# Mutating a minibinder against an Aquimarina protein

The target is a carboxypeptidase regulatory-like domain-containing protein from Aquimarina.

Target sequence: MRSLLLLLFVATFLVSCKSQQKGEALSGNEDIEAITEDELLTGKVLGKRKKKMEYVAVKLVVDENTCMKAYTDKDGLYDFLINPSKLKADSYFEFVYKGYVKKQIPYSEIAENGTITLSTKGDVVTTTDYRLFYEAIRSCKDEL

Starting binder sequence: NEEYERIRERIWDRFDRRMKRLDEKRQRLGPAAEKEVEAEMDRVFDEFLRDMREAGRAFPPYSR

Every structure and outcome here comes from a computer prediction, with nothing measured in an assay.

1. Problem: Binder residue D46, on helix 2, only grazes the target's K98. What happens when D46E lengthens this acid by one carbon? Solution: The mutation is predicted to be harmless but no help, so the starting sequence remains the working design. E46 forms a salt bridge with K98. A charge pair between two flexible side chains may gain little once the cost of ordering them and displacing water is paid.

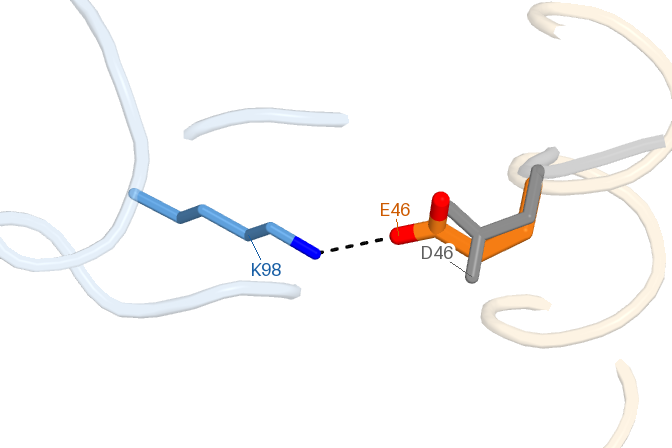
D46E beside target K98, with the old side chain in gray, the new one in orange and the target in blue. Throughout, dashed lines are the polar contacts of just the one model drawn; a bond that most other predictions lack is treated as absent in the text.

2. Problem: L49, on binder helix 2, rests against the target's Y55 and Y134. Does it matter if L49I moves the side chain's branch closer to the backbone? Solution: Predicted binding is about the same, and L49 stays. I49 meets the same tyrosines, which suggests that either shape of medium-sized hydrophobic residue can fit here.

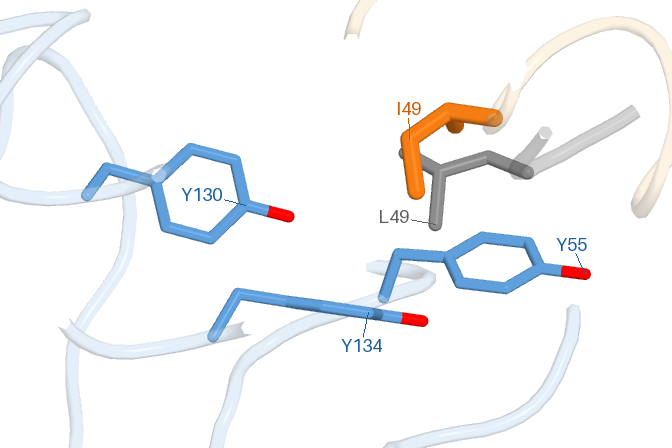
L49I with target residues Y55, Y130 and Y134.

3. Problem: On binder helix 1, D16 makes a salt bridge with target R138. How does D16N, similar in shape but uncharged, compare? Solution: It underperforms in silico and is dropped. The variant cannot be placed on the target with confidence, so its contacts are unknown. A reasonable inference is that the attraction between the acid and R138 helps hold the binder in position.

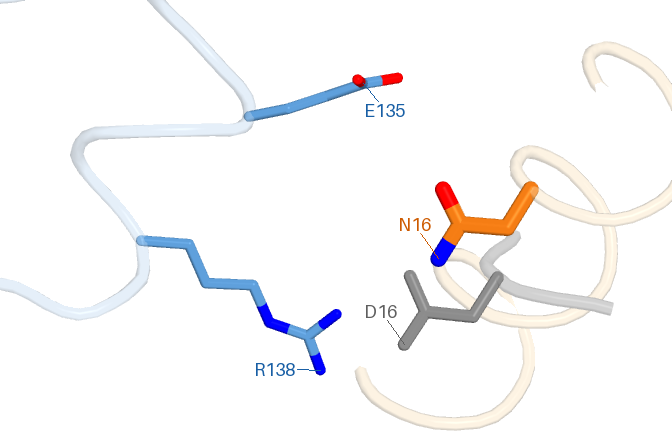
D16N with target residues E135 and R138.

4. Problem: The ring of F15, on binder helix 1, lies against target E135. What does adding a hydroxyl through F15Y do? Solution: The modelled interface improves greatly, and F15Y enters the working design. Y15 still lies against E135 and now also forms a hydrogen bond with it. The likely advantage is that the carboxylate gets a donor, which phenylalanine cannot offer, while the ring's packing is preserved.

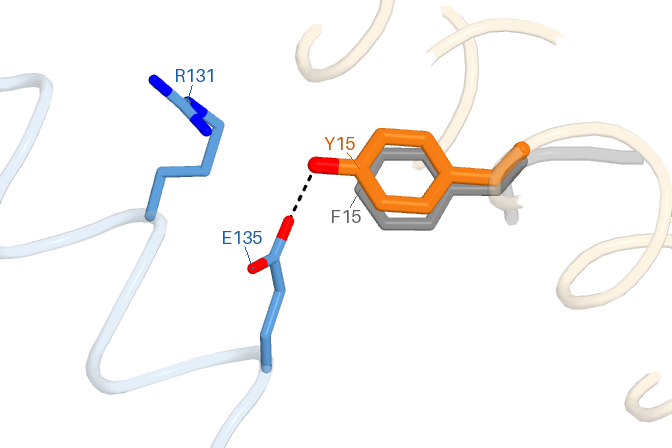
F15Y with target residues R131 and E135.

5. Problem: F45, on binder helix 2, nestles among the target's Y130, R131 and Y134. How does this patch respond when F45Q replaces the ring with a polar amide? Solution: Predicted binding is much weaker, so F45 is retained. No reliable bound arrangement emerges for the variant. The tyrosine rings and the arginine's carbon chain probably need a broad nonpolar partner, which glutamine does not provide.

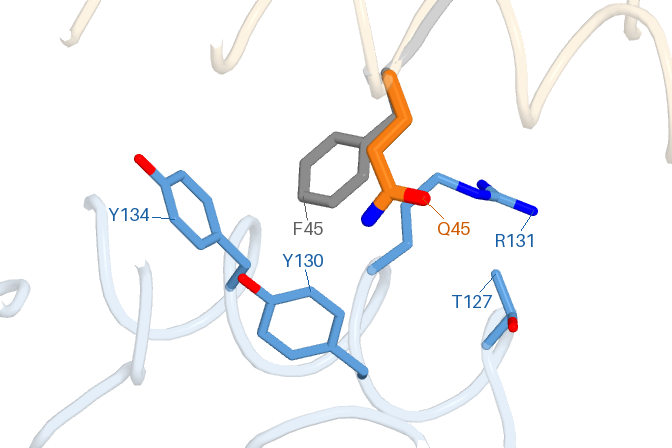
F45Q laid onto the working design's pose, with target residues T127, Y130, R131 and Y134.

6. Problem: One turn along the binder helix, F48 leans on target Y134. What comes of F48I, which substitutes a smaller, branched hydrophobic residue? Solution: It is predicted to destabilize the complex severely, and the working design keeps F48. The variant's position is too uncertain for its contacts to be read. Isoleucine may lack the reach and the flat face needed to meet Y134 from here.

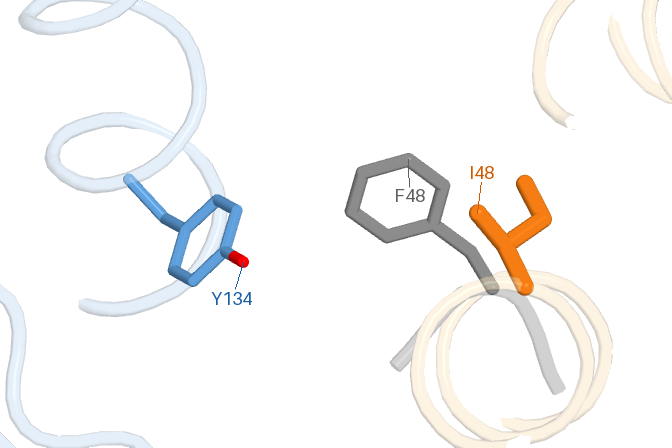
F48I laid onto the working design's pose, with target residue Y134.

7. Problem: Binder F45 presents a rigid ring to target Y130, R131 and Y134. What if F45M offers them a flexible, nonpolar chain? Solution: The modelled interface deteriorates sharply, and the mutation is discarded. As with glutamine, the prediction gives no dependable placement. Together, these rounds suggest that hydrophobicity alone is insufficient at position 45, and that the ring's size and shape matter.

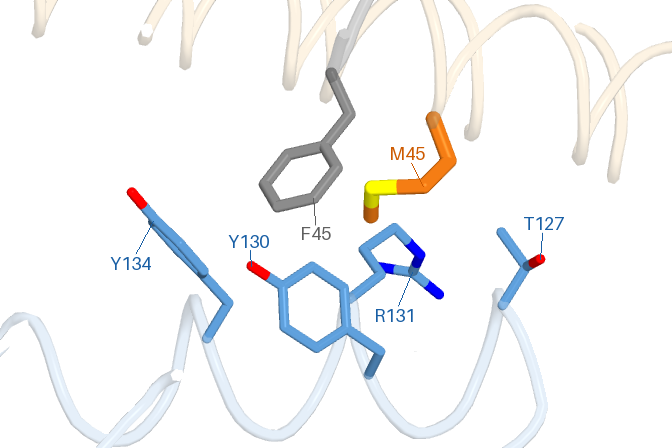
F45M with target residues T127, Y130, R131 and Y134.

8. Problem: M19, on binder helix 1, sits against target R131. What is the effect of M19Q, which puts a polar side chain of similar length there? Solution: The mutation is predicted to be helpful and is carried forward with F15Y. Q19 only brushes target R131 and E135, while the backbone of binder L49 gains a hydrogen bond to target Y55. An amide may suit these charged surroundings better than methionine, though the light local contacts do not explain the gain by themselves.

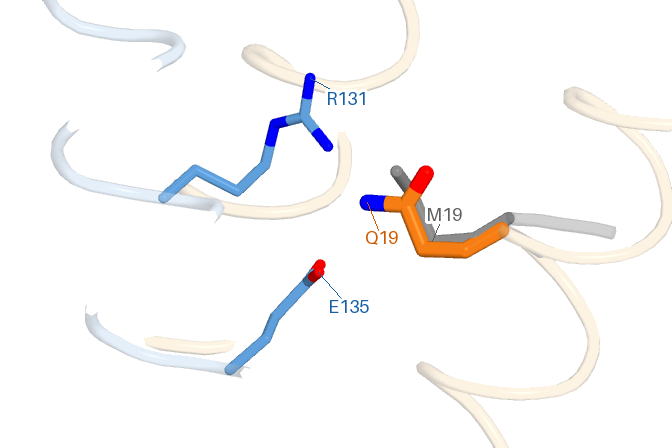
M19Q with target residues R131 and E135.

9. Problem: From helix 2, binder M41 also contacts target R131. How does the large indole ring of M41W fare in its place? Solution: Predicted binding is weaker, so M41 remains. W41 still presses against R131, but binder D42 loses both its salt bridge to that arginine and its hydrogen bond to target T128. The added bulk probably disturbs the neighboring polar network.

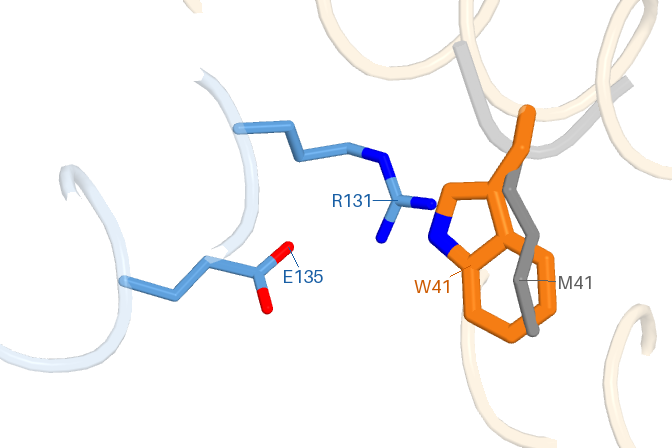
M41W with target residues R131 and E135.

10. Problem: R53, on binder helix 2, forms a salt bridge with target E54 and both packs against and hydrogen bonds to target Y55. What happens when R53L makes this position hydrophobic? Solution: The variant underperforms in silico and is set aside. L53 touches E54 and Y55 without the polar bonds, and the binder shifts. Its L49 picks up contact with target Y130 but loses the backbone hydrogen bond to Y55. Arginine's charged tip seems to help align this end of the helix.

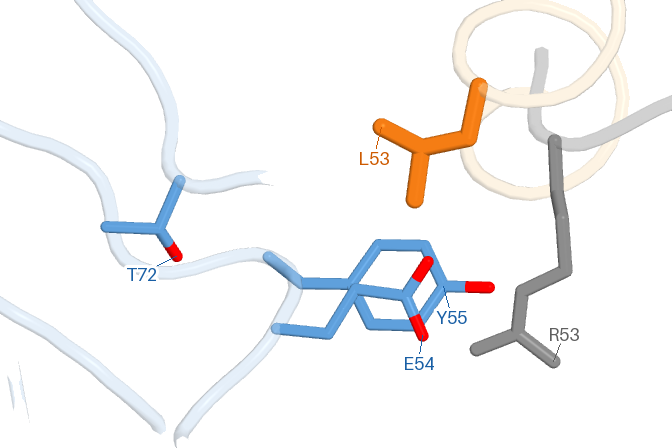
R53L with target residues E54, Y55 and T72.

11. Problem: Binder M41 extends a long side chain to target R131. What follows when M41S cuts it back to a small polar one? Solution: This mutation is predicted to be harmful, and methionine is kept. S41 hardly reaches R131, so lost packing is the likely cost. The binder's terminal R64 gains a salt bridge with target D73 and contacts with target L77 and Y78, but these apparently do not compensate.

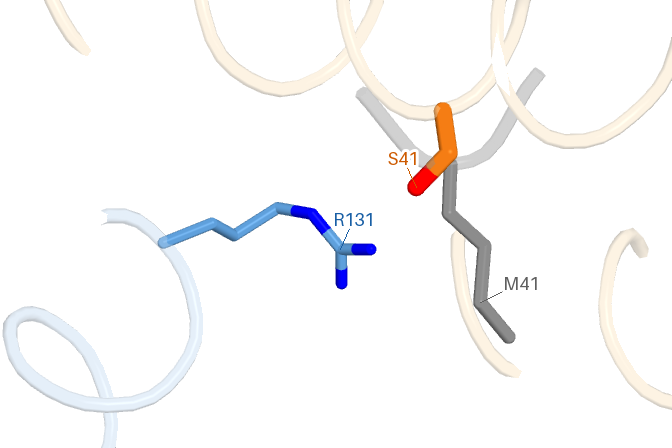
M41S with target residue R131.

12. Problem: In the working design, E38 on helix 2 rests against target T128. Does E38N, which shortens it and removes its charge, make a difference? Solution: The modelled interface is about as good as before, and E38 stays. N38 makes only glancing contact with target T128 and R131. Since loosening this contact costs so little, position 38 probably plays a minor part.

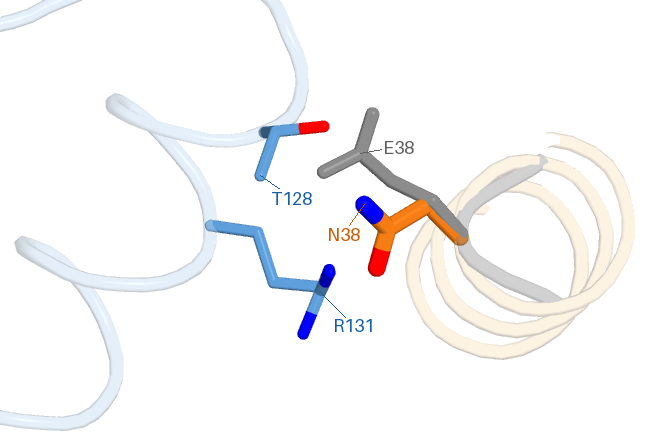
E38N with target residues T128 and R131.

13. Problem: D42, on binder helix 2, touches target T127, hydrogen bonds to T128 and forms a salt bridge with R131. How does neutralizing it with D42N play out? Solution: The variant outperforms the working design in silico and replaces it. N42 keeps the contacts with both threonines and engages R131 through a hydrogen bond. An amide may preserve the network while being easier to strip of water than an acid. The same swap is predicted to be harmful at binder position 16, so each salt bridge needs judging in its own setting.

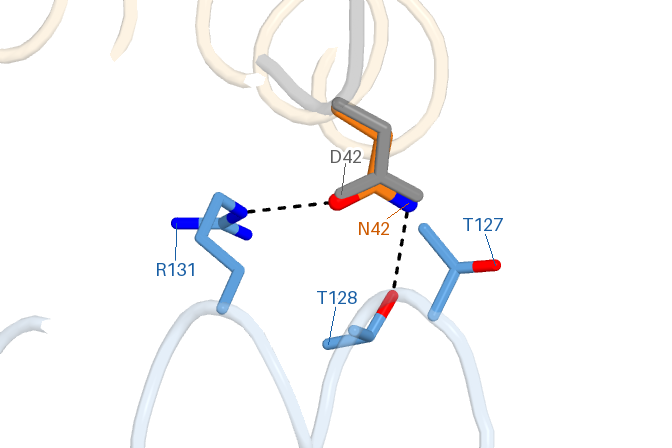
D42N with target residues T127, T128 and R131.

14. Problem: Binder L49 packs against target Y55 and Y134, and its backbone hydrogen bonds to Y55. What does L49Y do by bringing another aromatic ring into this group? Solution: It is predicted to destabilize the complex, so leucine remains. Y49 contacts both tyrosines, but the backbone bond is gone. In the binder's tail, Y62 now meets target L144 and R64 forms a salt bridge with target D79. Given that isoleucine is tolerated, tyrosine may be too large to let the helix sit as closely.

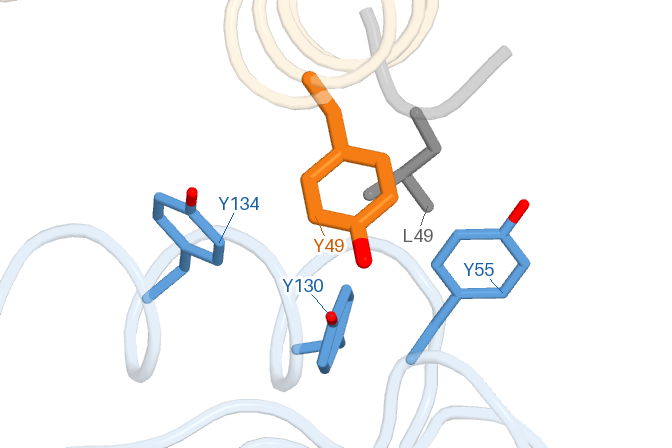
L49Y with target residues Y55, Y130 and Y134.

15. Problem: R50, on binder helix 2, has no consistent contact with the target. Does reversing its charge with R50E have an effect? Solution: Predicted binding hardly moves, and the working design is unchanged. E50 finds no lasting partner on the target either, which suggests that charge at this spot has little influence on the interface.

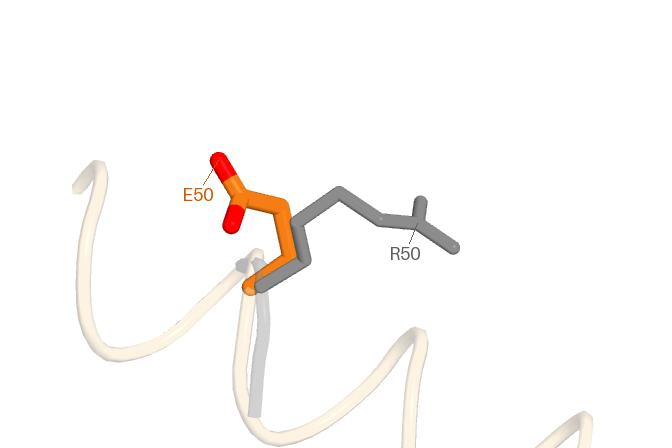
R50E, with no target residue close enough to be drawn.

16. Problem: D23, on binder helix 1, also lacks a regular partner on the target. What does the extra reach of D23E bring? Solution: The mutation is neutral in silico and is not adopted. E23 still makes no sustained contact with the target, so the longer acid presumably just carries the same charge into the solvent.

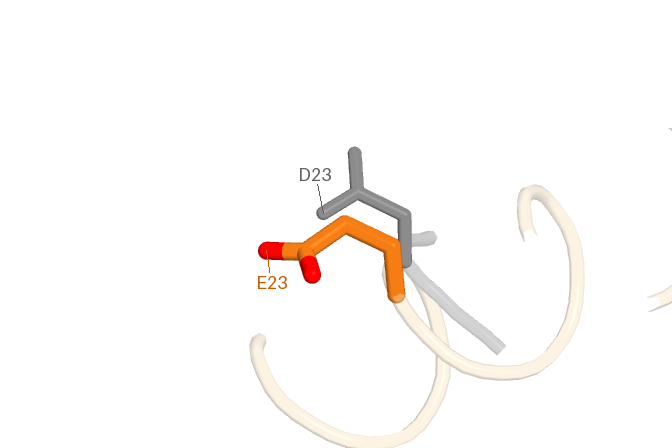
D23E, with no target residue near enough to show.

17. Problem: Binder Y15 lies against target E135 and hydrogen bonds to it. How does Y15Q, with a flexible amide as the donor, compare? Solution: It is predicted to be very harmful, and Y15 is retained. Q15 keeps a hydrogen bond to E135 but loses the packing. Binder W12 and F45 now touch E135 and binder Q19 hydrogen bonds to it, while binder N42 loses its bond to target T128. Taken with the phenylalanine comparison, this suggests that the position needs a ring and a donor together.

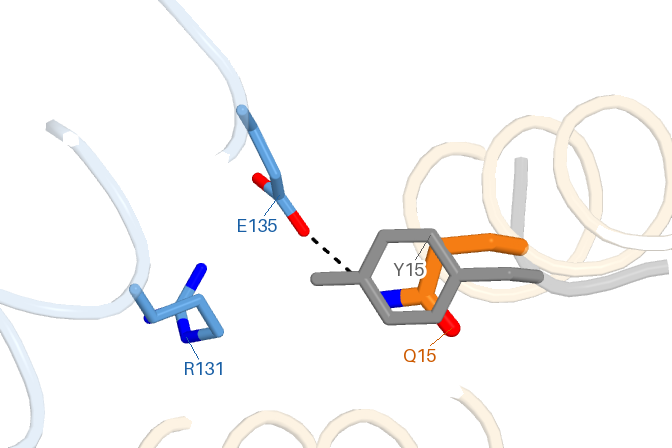
Y15Q with target residues R131 and E135.

18. Problem: Binder M41 meets target R131 through packing alone. What happens when M41Q keeps roughly the same length but adds a polar tip? Solution: The modelled interface neither improves nor deteriorates appreciably, so M41 stays. Q41 maintains the packing and adds a hydrogen bond to R131. Alongside the tryptophan and serine results, this implies that size matters more than polarity here.

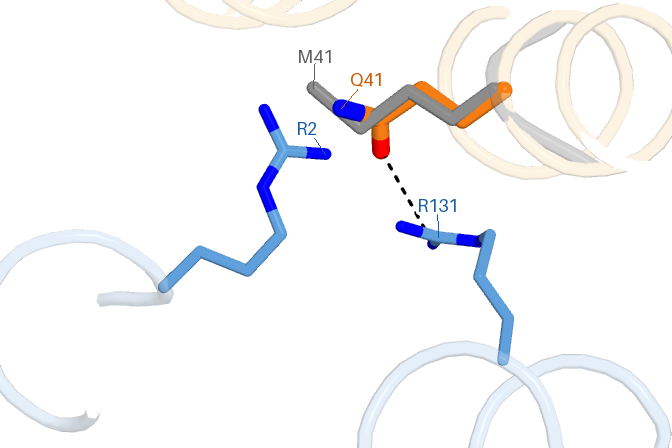
M41Q with target residues R2 and R131.

The best design overall is F15Y+M19Q+D42N. Its interface is modelled with confidence, and its predicted binding is much stronger than that of the starting binder.

Final binder sequence: NEEYERIRERIWDRYDRRQKRLDEKRQRLGPAAEKEVEAEMNRVFDEFLRDMREAGRAFPPYSR

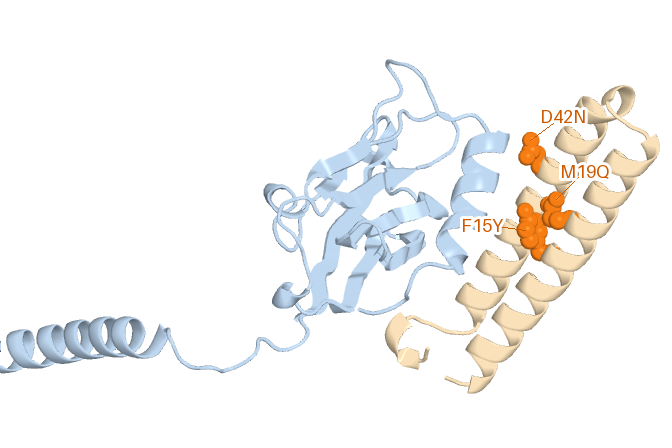
The whole final complex, with the target in pale blue, the binder in pale orange and the side chains of F15Y+M19Q+D42N as orange spheres.

The predictions favor a binder that sets aromatic rings against the target helix bearing Y130, R131, Y134 and E135. Phenylalanine is preferred at binder positions 45 and 48, and tyrosine at 15, where it both packs against target E135 and hydrogen bonds to it. Every tested removal of one of these rings brings a large predicted loss. Binder W12 also lies against target Y134 and R138, although no round tests it.

Around those rings, the modelled preferences for charge depend on the site. On the binder, they are an acid at 16 for target R138, and arginine at 53 for target E54 and Y55. Near target R131, neutral amides do better than the starting residues at binder positions 19 and 42. Position 41 suits a medium-length chain such as methionine or glutamine, and position 49 suits leucine or isoleucine. The mutations tried at 23, 38, 46 and 50 make little difference.

What the predictions discourage is giving up the key rings, removing the charge at binder position 16 or 53, putting a bulky aromatic at 41 or 49, or shortening 41 until it can scarcely reach the target's R131.